# Recognition of a helical surface on a GGDEF protein by a nanobody

An aspartate projects from a helix of the target, a GGDEF domain-containing protein from Klebsiella pneumoniae, placing a negative charge beside a nonpolar patch of methionine, leucine and glycine. All structures and binding effects described here are computational judgments, not measurements.

Target sequence: LMTDESLRKAKKKKNTFCVLIIDLDNFKPINDNFGHSEGNEVLCNFADMLEDLSSSKSVVARLGGDEFGVLLPESTYKEAEEFLHKLRAGITSYNLNSQKKYNIDFSAGIIEYDEKIHTECSAIMQDADERMYEIKKGKR

Starting nanobody: DVQLQASGGGSVQAGGSLRLSCVASQNITIMYAIGWYRQVPGSQRERVALILAPYEIYAGSVEGRFTISRDNAKNSIYLQMNNLKPEDSAVYYCRAHLVRTYWGQGTQVTVSS

Modelled complex:
Amino acid sequence: LMTDESLRKAKKKKNTFCVLIIDLDNFKPINDNFGHSEGNEVLCNFADMLEDLSSSKSVVARLGGDEFGVLLPESTYKEAEEFLHKLRAGITSYNLNSQKKYNIDFSAGIIEYDEKIHTECSAIMQDADERMYEIKKGKR
Amino acid sequence: DVQLQASGGGSVQAGGSLRLSCVASQNITIMYAIGWYRQVPGSQRERVALILAPYEIYAGSVEGRFTISRDNAKNSIYLQMNNLKPEDSAVYYCRAHLVRTYWGQGTQVTVSS
Repeated sequence: LMTDESLRKAKKKKNTFCVLIIDLDNFKPINDNFGHSEGNEVLCNFADMLEDLSSSKSVVARLGGDEFGVLLPESTYKEAEEFLHKLRAGITSYNLNSQKKYNIDFSAGIIEYDEKIHTECSAIMQDADERMYEIKKGKR
Repeated sequence: DVQLQASGGGSVQAGGSLRLSCVASQNITIMYAIGWYRQVPGSQRERVALILAPYEIYAGSVEGRFTISRDNAKNSIYLQMNNLKPEDSAVYYCRAHLVRTYWGQGTQVTVSS
């Protein structure tokens, strides 16, 4: 889990870091149309994609059903954007070549640590929850 | 099913070079990601270099010294390792990821000081 311990370690280094909050688009229809076993494969595959882009210092965590978090220690907002661009490229390639009857896609929010705002780990997670809510709301 | 055959390991003095090769049994252009990992005994495998077209991603410890490349016609990828250091000693594995992950057999690289 990307928990209080992981965030506390990143905060202690007193360098900027980013948290990515990522949600798979239209995941429920994959479960509904192709079954939960297929859905689980999608979740595992997506987690592997996140790990492929991550360094040994990064933390990838599943936050809920189709939600993921990525802690990018010692990273700027621009570096977090680059991570997402690479993830987007990987998803495009996967969709083109998987031969599945569905495509996977994602929506993401970036939180850059700001010690003046994120005074506790819970504040970071609250910010993450709010951004995920806005991401899902904006997809209407 | 994808089979991966890695080769090119060996022993070399620090500062030397080696070139690893990996041949895939299927078309590598359809892989989401293909590249090289390494492992020392008692540690987890770590990513060394990865092609996620059009991107090439390197571990920080090898950037500038290692170069990944591919030959699509031969279904092969390569890792050119220059200015080798003792800490580069490891078993090197090629890995391909399409819908699932496939690993090759490892090839040992040993760098003596």

Numbering runs sequentially along each chain, without an antibody scheme. Each design modifies the best so far, called the template.

## The nonpolar patch and its rim

The first replacement is tyrosine 32 to glutamate, in CDR1. The tyrosine rests against target Met49 and Gly90 and hydrogen-bonds to the Met49 backbone. The call is that predicted binding is sharply down, and the template stays. No reliable pose emerges; a short, charged side chain probably substitutes poorly for a ring on this nonpolar surface.

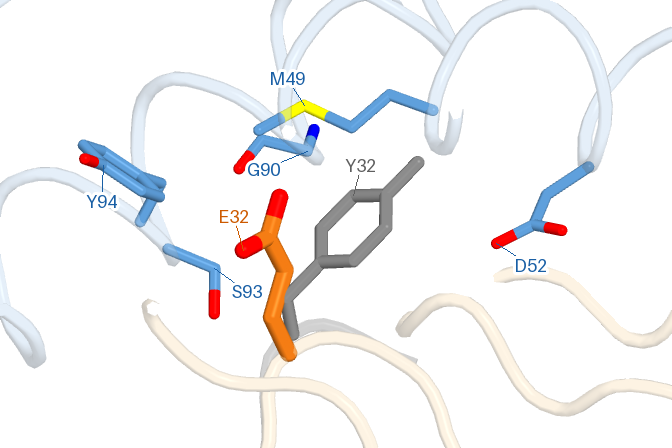
Tyrosine 32 to glutamate, with the old side chain gray, the new one orange, and target residues including Met49, Asp52 and Gly90 blue. The close-ups each come from a single predicted structure, whose polar contacts are dashed; some don't hold up in repeat predictions, and the text doesn't count them.

Isoleucine 30 to asparagine, in CDR1, comes with valine 99 to glutamine, in CDR3. The isoleucine touches target Asn97, and the valine's backbone hydrogen-bonds to target Asn45. The computed consequence is that binding worsens, so neither is kept. The pose is uncertain, leaving the cause unresolved.

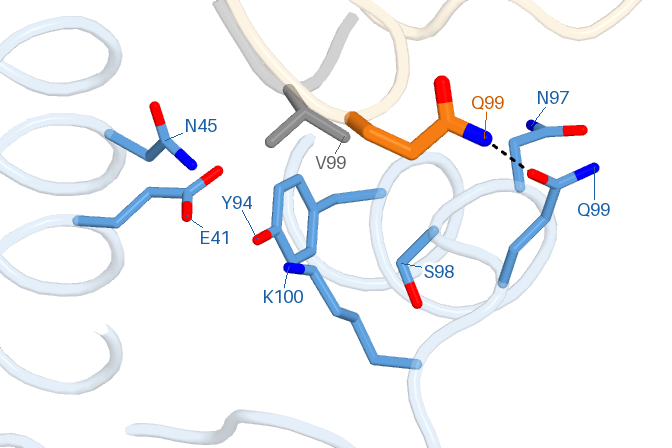
Valine 99 to glutamine, near target Asn45, Tyr94 and Ser98.

Isoleucine 30 to histidine alters only the residue against target Asn97. Judged against the template, the predicted effect is neutral, and isoleucine stays. Histidine keeps that contact and adds a backbone hydrogen bond, while other contacts are traded elsewhere. The position seems tolerant.

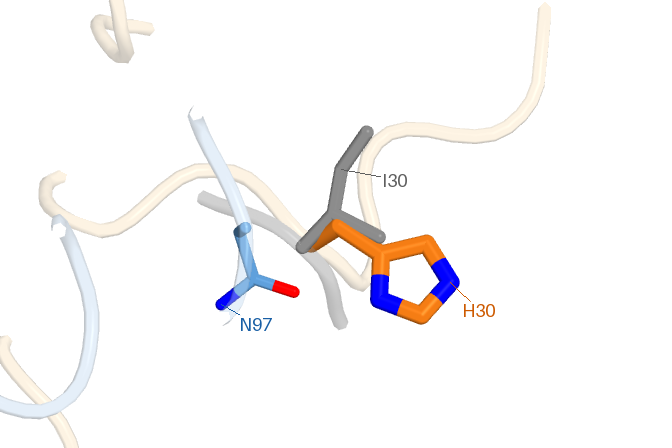
Isoleucine 30 to histidine, beside target Asn97.

Isoleucine 34 to threonine, in CDR1, accompanies leucine 52 to phenylalanine, in CDR2. The isoleucine has no lasting target contact; the leucine meets target Leu53 and Gly90. If you make both replacements, modelled binding goes up greatly, giving a new template.

Binder Thr34 remains out of contact, but Phe52 extends over target Met49 and Asp52 too, so the broader ring plausibly covers the patch better. Binder Leu98 and Val99 also gain contact with target Tyr94, while binder Tyr32 leaves target Gly90. This design alone cannot apportion the credit.

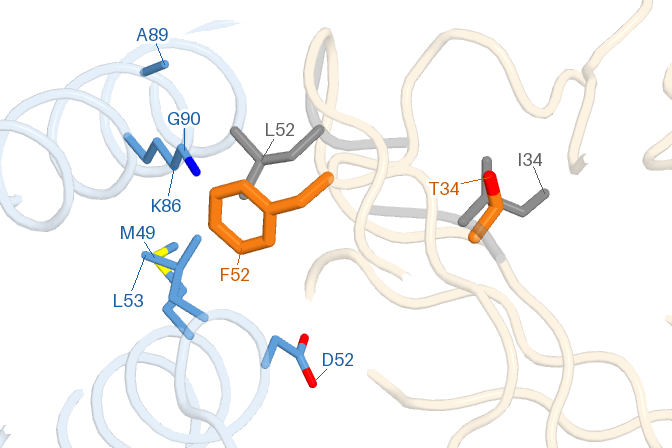
Leucine 52 to phenylalanine and isoleucine 34 to threonine, with target Met49, Asp52, Leu53 and Gly90.

## The CDR2 flank

Tyrosine 55 to valine replaces a side chain that hydrogen-bonds to target His85 and lies against target Lys86. With this modification, predicted affinity falls steeply, and tyrosine stays. The binder cannot be placed confidently. Valine presumably lacks the reach, as well as the hydroxyl, to engage this helix.

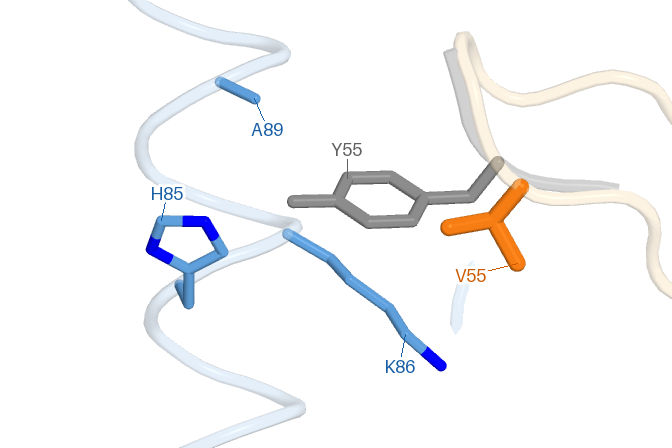
Tyrosine 55 to valine, facing target His85, Lys86 and Ala89.

Threonine 29 to serine, at a noncontacting CDR1 position, is paired with isoleucine 57 to leucine, which adjoins target Leu53. Here the computed call is that binding is up, and both enter the template. Binder Leu57 touches the same partner and Ser29 has none, so the contacts do not explain the gain.

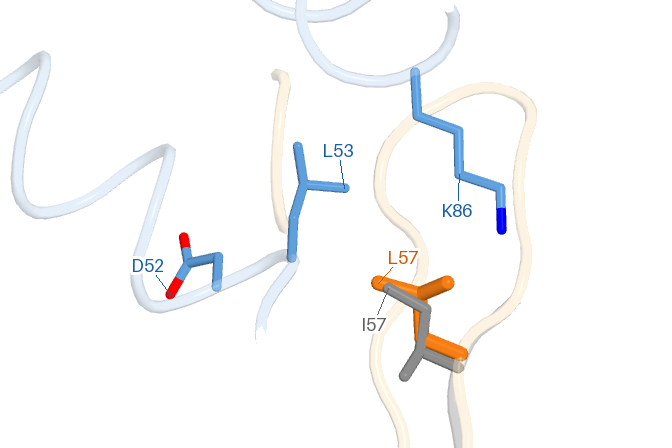
Isoleucine 57 to leucine, near target Asp52, Leu53 and Lys86.

## The CDR3 contacts

Leucine 98 to isoleucine and valine 99 to leucine alter neighbours that both touch target Tyr94 and Ser98. The former also meets target Asn97, the latter target Lys100. In consequence, predicted binding worsens greatly, and the pair is dropped. No dependable pose results. Both positions remain hydrophobic, suggesting that shape matters at one or both.

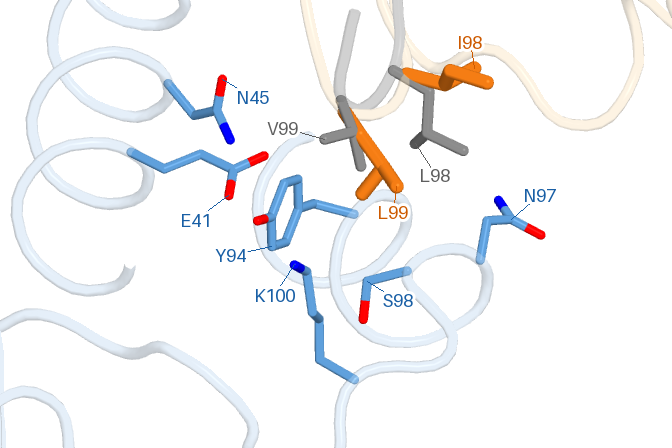
Leucine 98 to isoleucine and valine 99 to leucine, with target Tyr94, Asn97, Ser98 and Lys100.

Histidine 97 to lysine replaces a residue that only grazes target Asn45 and Asp48. The modelled effect on binding is an improvement, and lysine joins the template. It hydrogen-bonds to Asn45 and forms a salt bridge with Asp48, probably because its long, flexible chain delivers a positive charge where histidine cannot. Binder Tyr32 also gains contact with target Tyr94, and the backbone of binder Val99 bonds to Asn45.

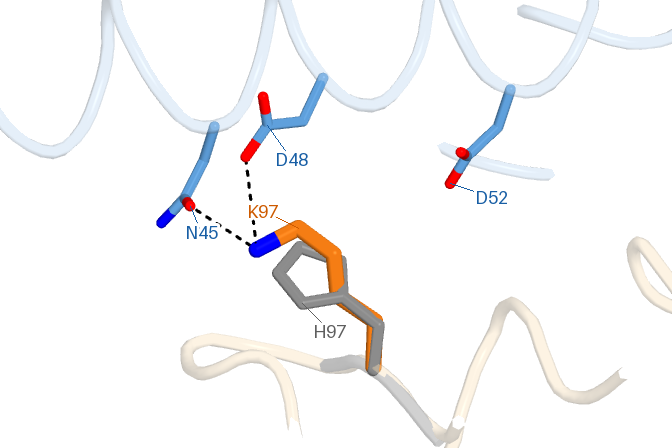
Histidine 97 to lysine, with target Asn45, Asp48 and Asp52.

## Behind the contact surface

Threonine 34 to isoleucine, a reversion, comes with glutamate 56 to leucine in CDR2. Neither old residue steadily touches the target. If you make both, binding is expected to stay put, and the template stands. Neither new residue makes contact, although framework Tyr37 gains a hydrogen bond to target Asp52.

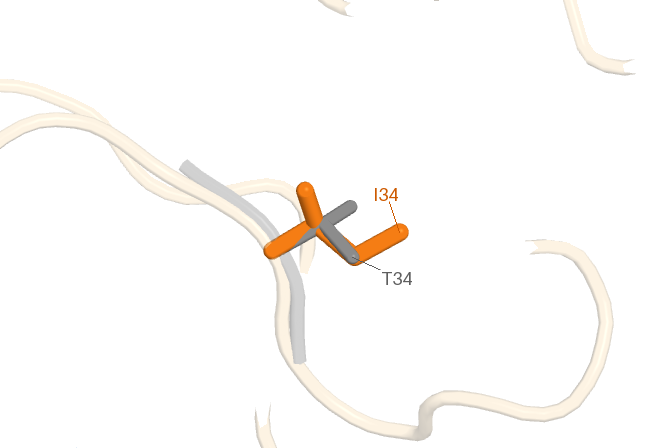
Threonine 34 to isoleucine, with no target residue close enough to draw.

Glutamate 56 to leucine is next made alone, at the same noncontacting position. Predicted affinity holds steady through this replacement, and glutamate stays. Leucine likewise finds no partner. Together, these two designs imply that binder position 34 matters little, pointing to Phe52 as the source of the earlier large gain.

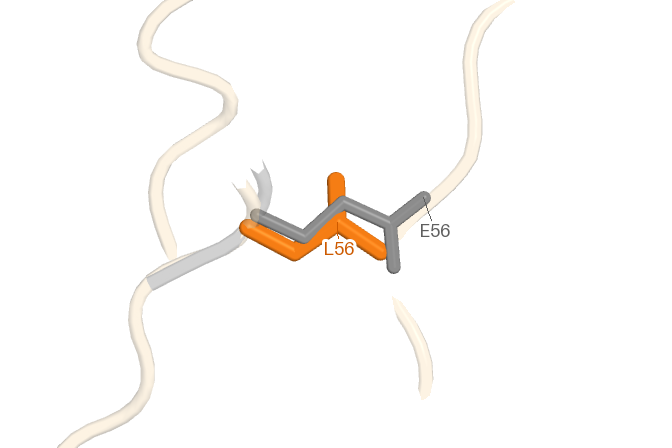
Glutamate 56 to leucine, with no target residue within drawing range.

Proline 54 to glycine changes another CDR2 residue without a steady partner. The call for predicted binding is up, and glycine is carried forward. It makes no contact itself, but binder Ala53 now meets target Ala89, and binder Tyr32 hydrogen-bonds to target Asp52. Removing proline's backbone constraint may let the loop settle closer.

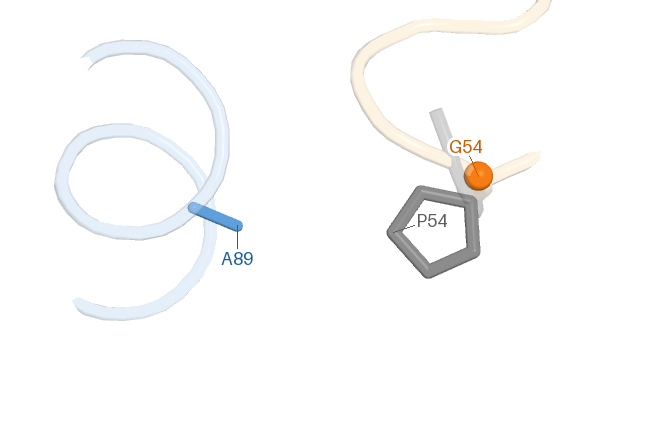
Proline 54 to glycine, near target Ala89.

## Around the central aspartate

Phenylalanine 52 to tyrosine accompanies arginine 95 to lysine, in CDR3. The ring covers target Met49, Asp52, Leu53 and Gly90, and the arginine forms a salt bridge with Asp52. The computed consequence is that binding holds, leaving the template unchanged. Tyrosine preserves the packing and adds a hydrogen bond to the Met49 backbone, while lysine keeps the bridge. Conserving ring and charge appears sufficient.

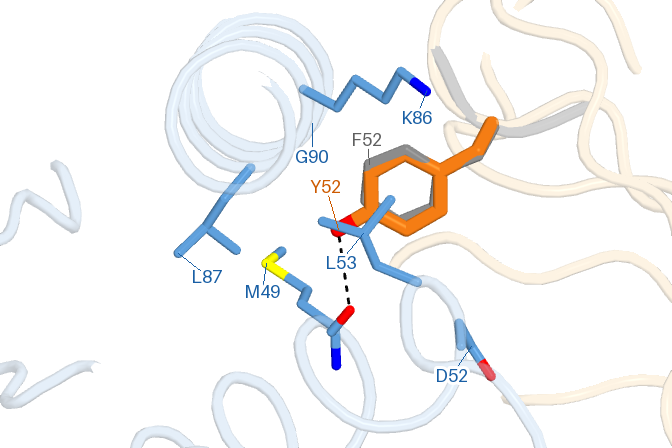
Phenylalanine 52 to tyrosine, among target Met49, Asp52, Leu53 and Gly90.

Alanine 33 to aspartate, in CDR1, is combined with tyrosine 55 to leucine. The alanine just brushes target Asp52; the tyrosine engages target His85 and Lys86. Against the template, the predicted effect is a large reduction in binding, and both are discarded. No trustworthy pose is found. Repulsion between aspartates, loss of the tyrosine's contacts, or both could be responsible.

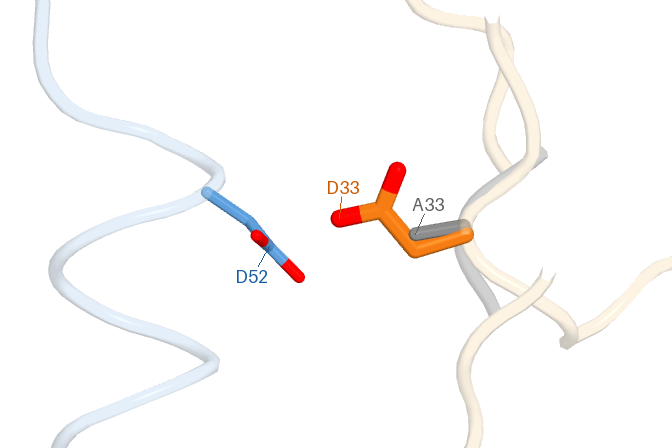
Alanine 33 to aspartate, laid onto the earlier design's pose beside target Asp52.

Tyrosine 32 to phenylalanine and arginine 95 to serine alter partners of target Asp52, which accepts the tyrosine's hydrogen bond and pairs with the arginine's charge. If you make both, modelled binding goes far down, so the template stays.

Binder Phe32 retains the ring's packing against target Met49 and Tyr94 but lacks the hydroxyl, and Ser95 makes no steady contact. Binder Lys97 gains a bridge to Asp52 while losing its bond to target Asn45 and its packing against target Asp48. It apparently cannot compensate, although the two replacements' costs cannot be separated.

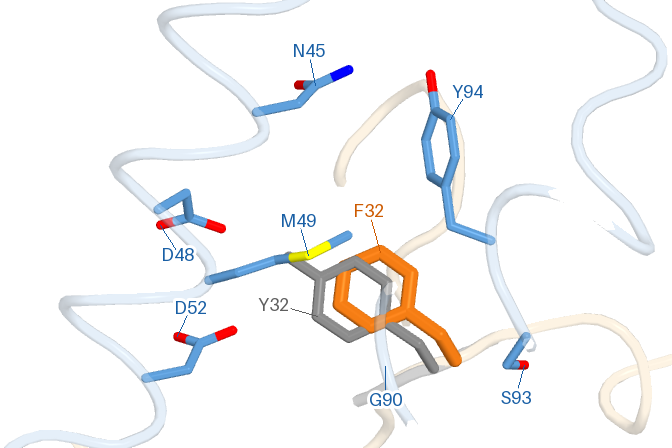
Tyrosine 32 to phenylalanine, with target Met49, Asp52 and Tyr94.

## The polar rim

Isoleucine 30 to glutamate comes with valine 99 to asparagine. The isoleucine touches target Asn97 and bonds to it through its backbone; the valine lies against target Tyr94, Ser98 and Lys100. So modified, the binder holds steady in predicted affinity, and neither is adopted. Binder Glu30 still touches Asn97, and Asn99 hydrogen-bonds with target Asn45, Tyr94 and Ser98. These bonds may offset losses, including the bond from binder Tyr32 to target Asp52.

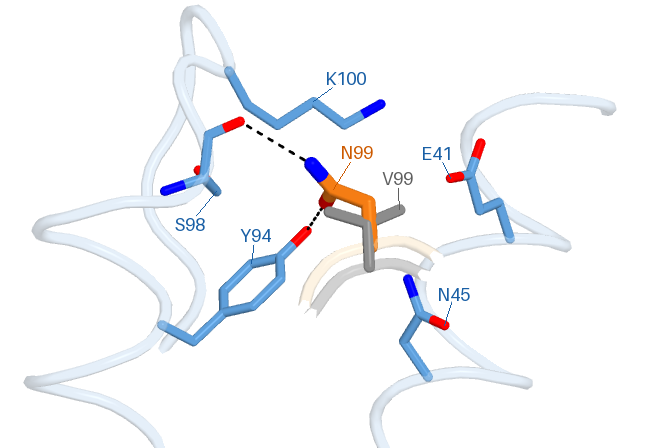
Valine 99 to asparagine, near target Asn45, Tyr94 and Ser98.

## The whole interface

The best design carries Ser29, Thr34, Phe52, Gly54, Leu57 and Lys97. Its interface is confidently modelled, and it is predicted to bind far better than the starting nanobody.

Final sequence: DVQLQASGGGSVQAGGSLRLSCVASQNISIMYATGWYRQVPGSQRERVALIFAGYELYAGSVEGRFTISRDNAKNSIYLQMNNLKPEDSAVYYCRAKLVRTYWGQGTQVTVSS

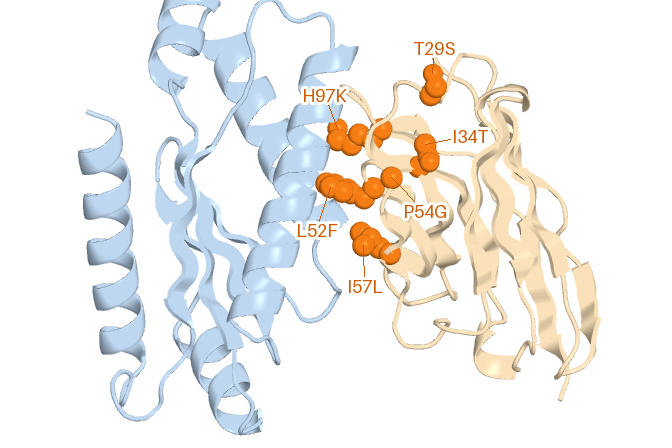
The final complex, with the target pale blue, the binder pale orange and side chains that differ from the start as orange spheres.

The predictions favor aromatic packing beside complementary charge. On the binder, that means phenylalanine or tyrosine at 52 over the nonpolar patch, tyrosine at 32 against target Met49 and Asp52, and tyrosine at 55 against target His85 and Lys86. Arginine or lysine at 95 pairs with target Asp52, and lysine at 97 with target Asp48. Glycine is preferred to proline at 54, and leucine at 57 is favored together with serine at 29. Binder Leu98 and Val99 cover target Tyr94, while binder positions 30, 34 and 56 allow some variation.

The predictions disfavor glutamate at 32 and valine at 55. They also disfavor these binder combinations, judged only as pairs: Asn30 with Gln99, Ile98 with Leu99, Asp33 with Leu55, and Phe32 with Ser95.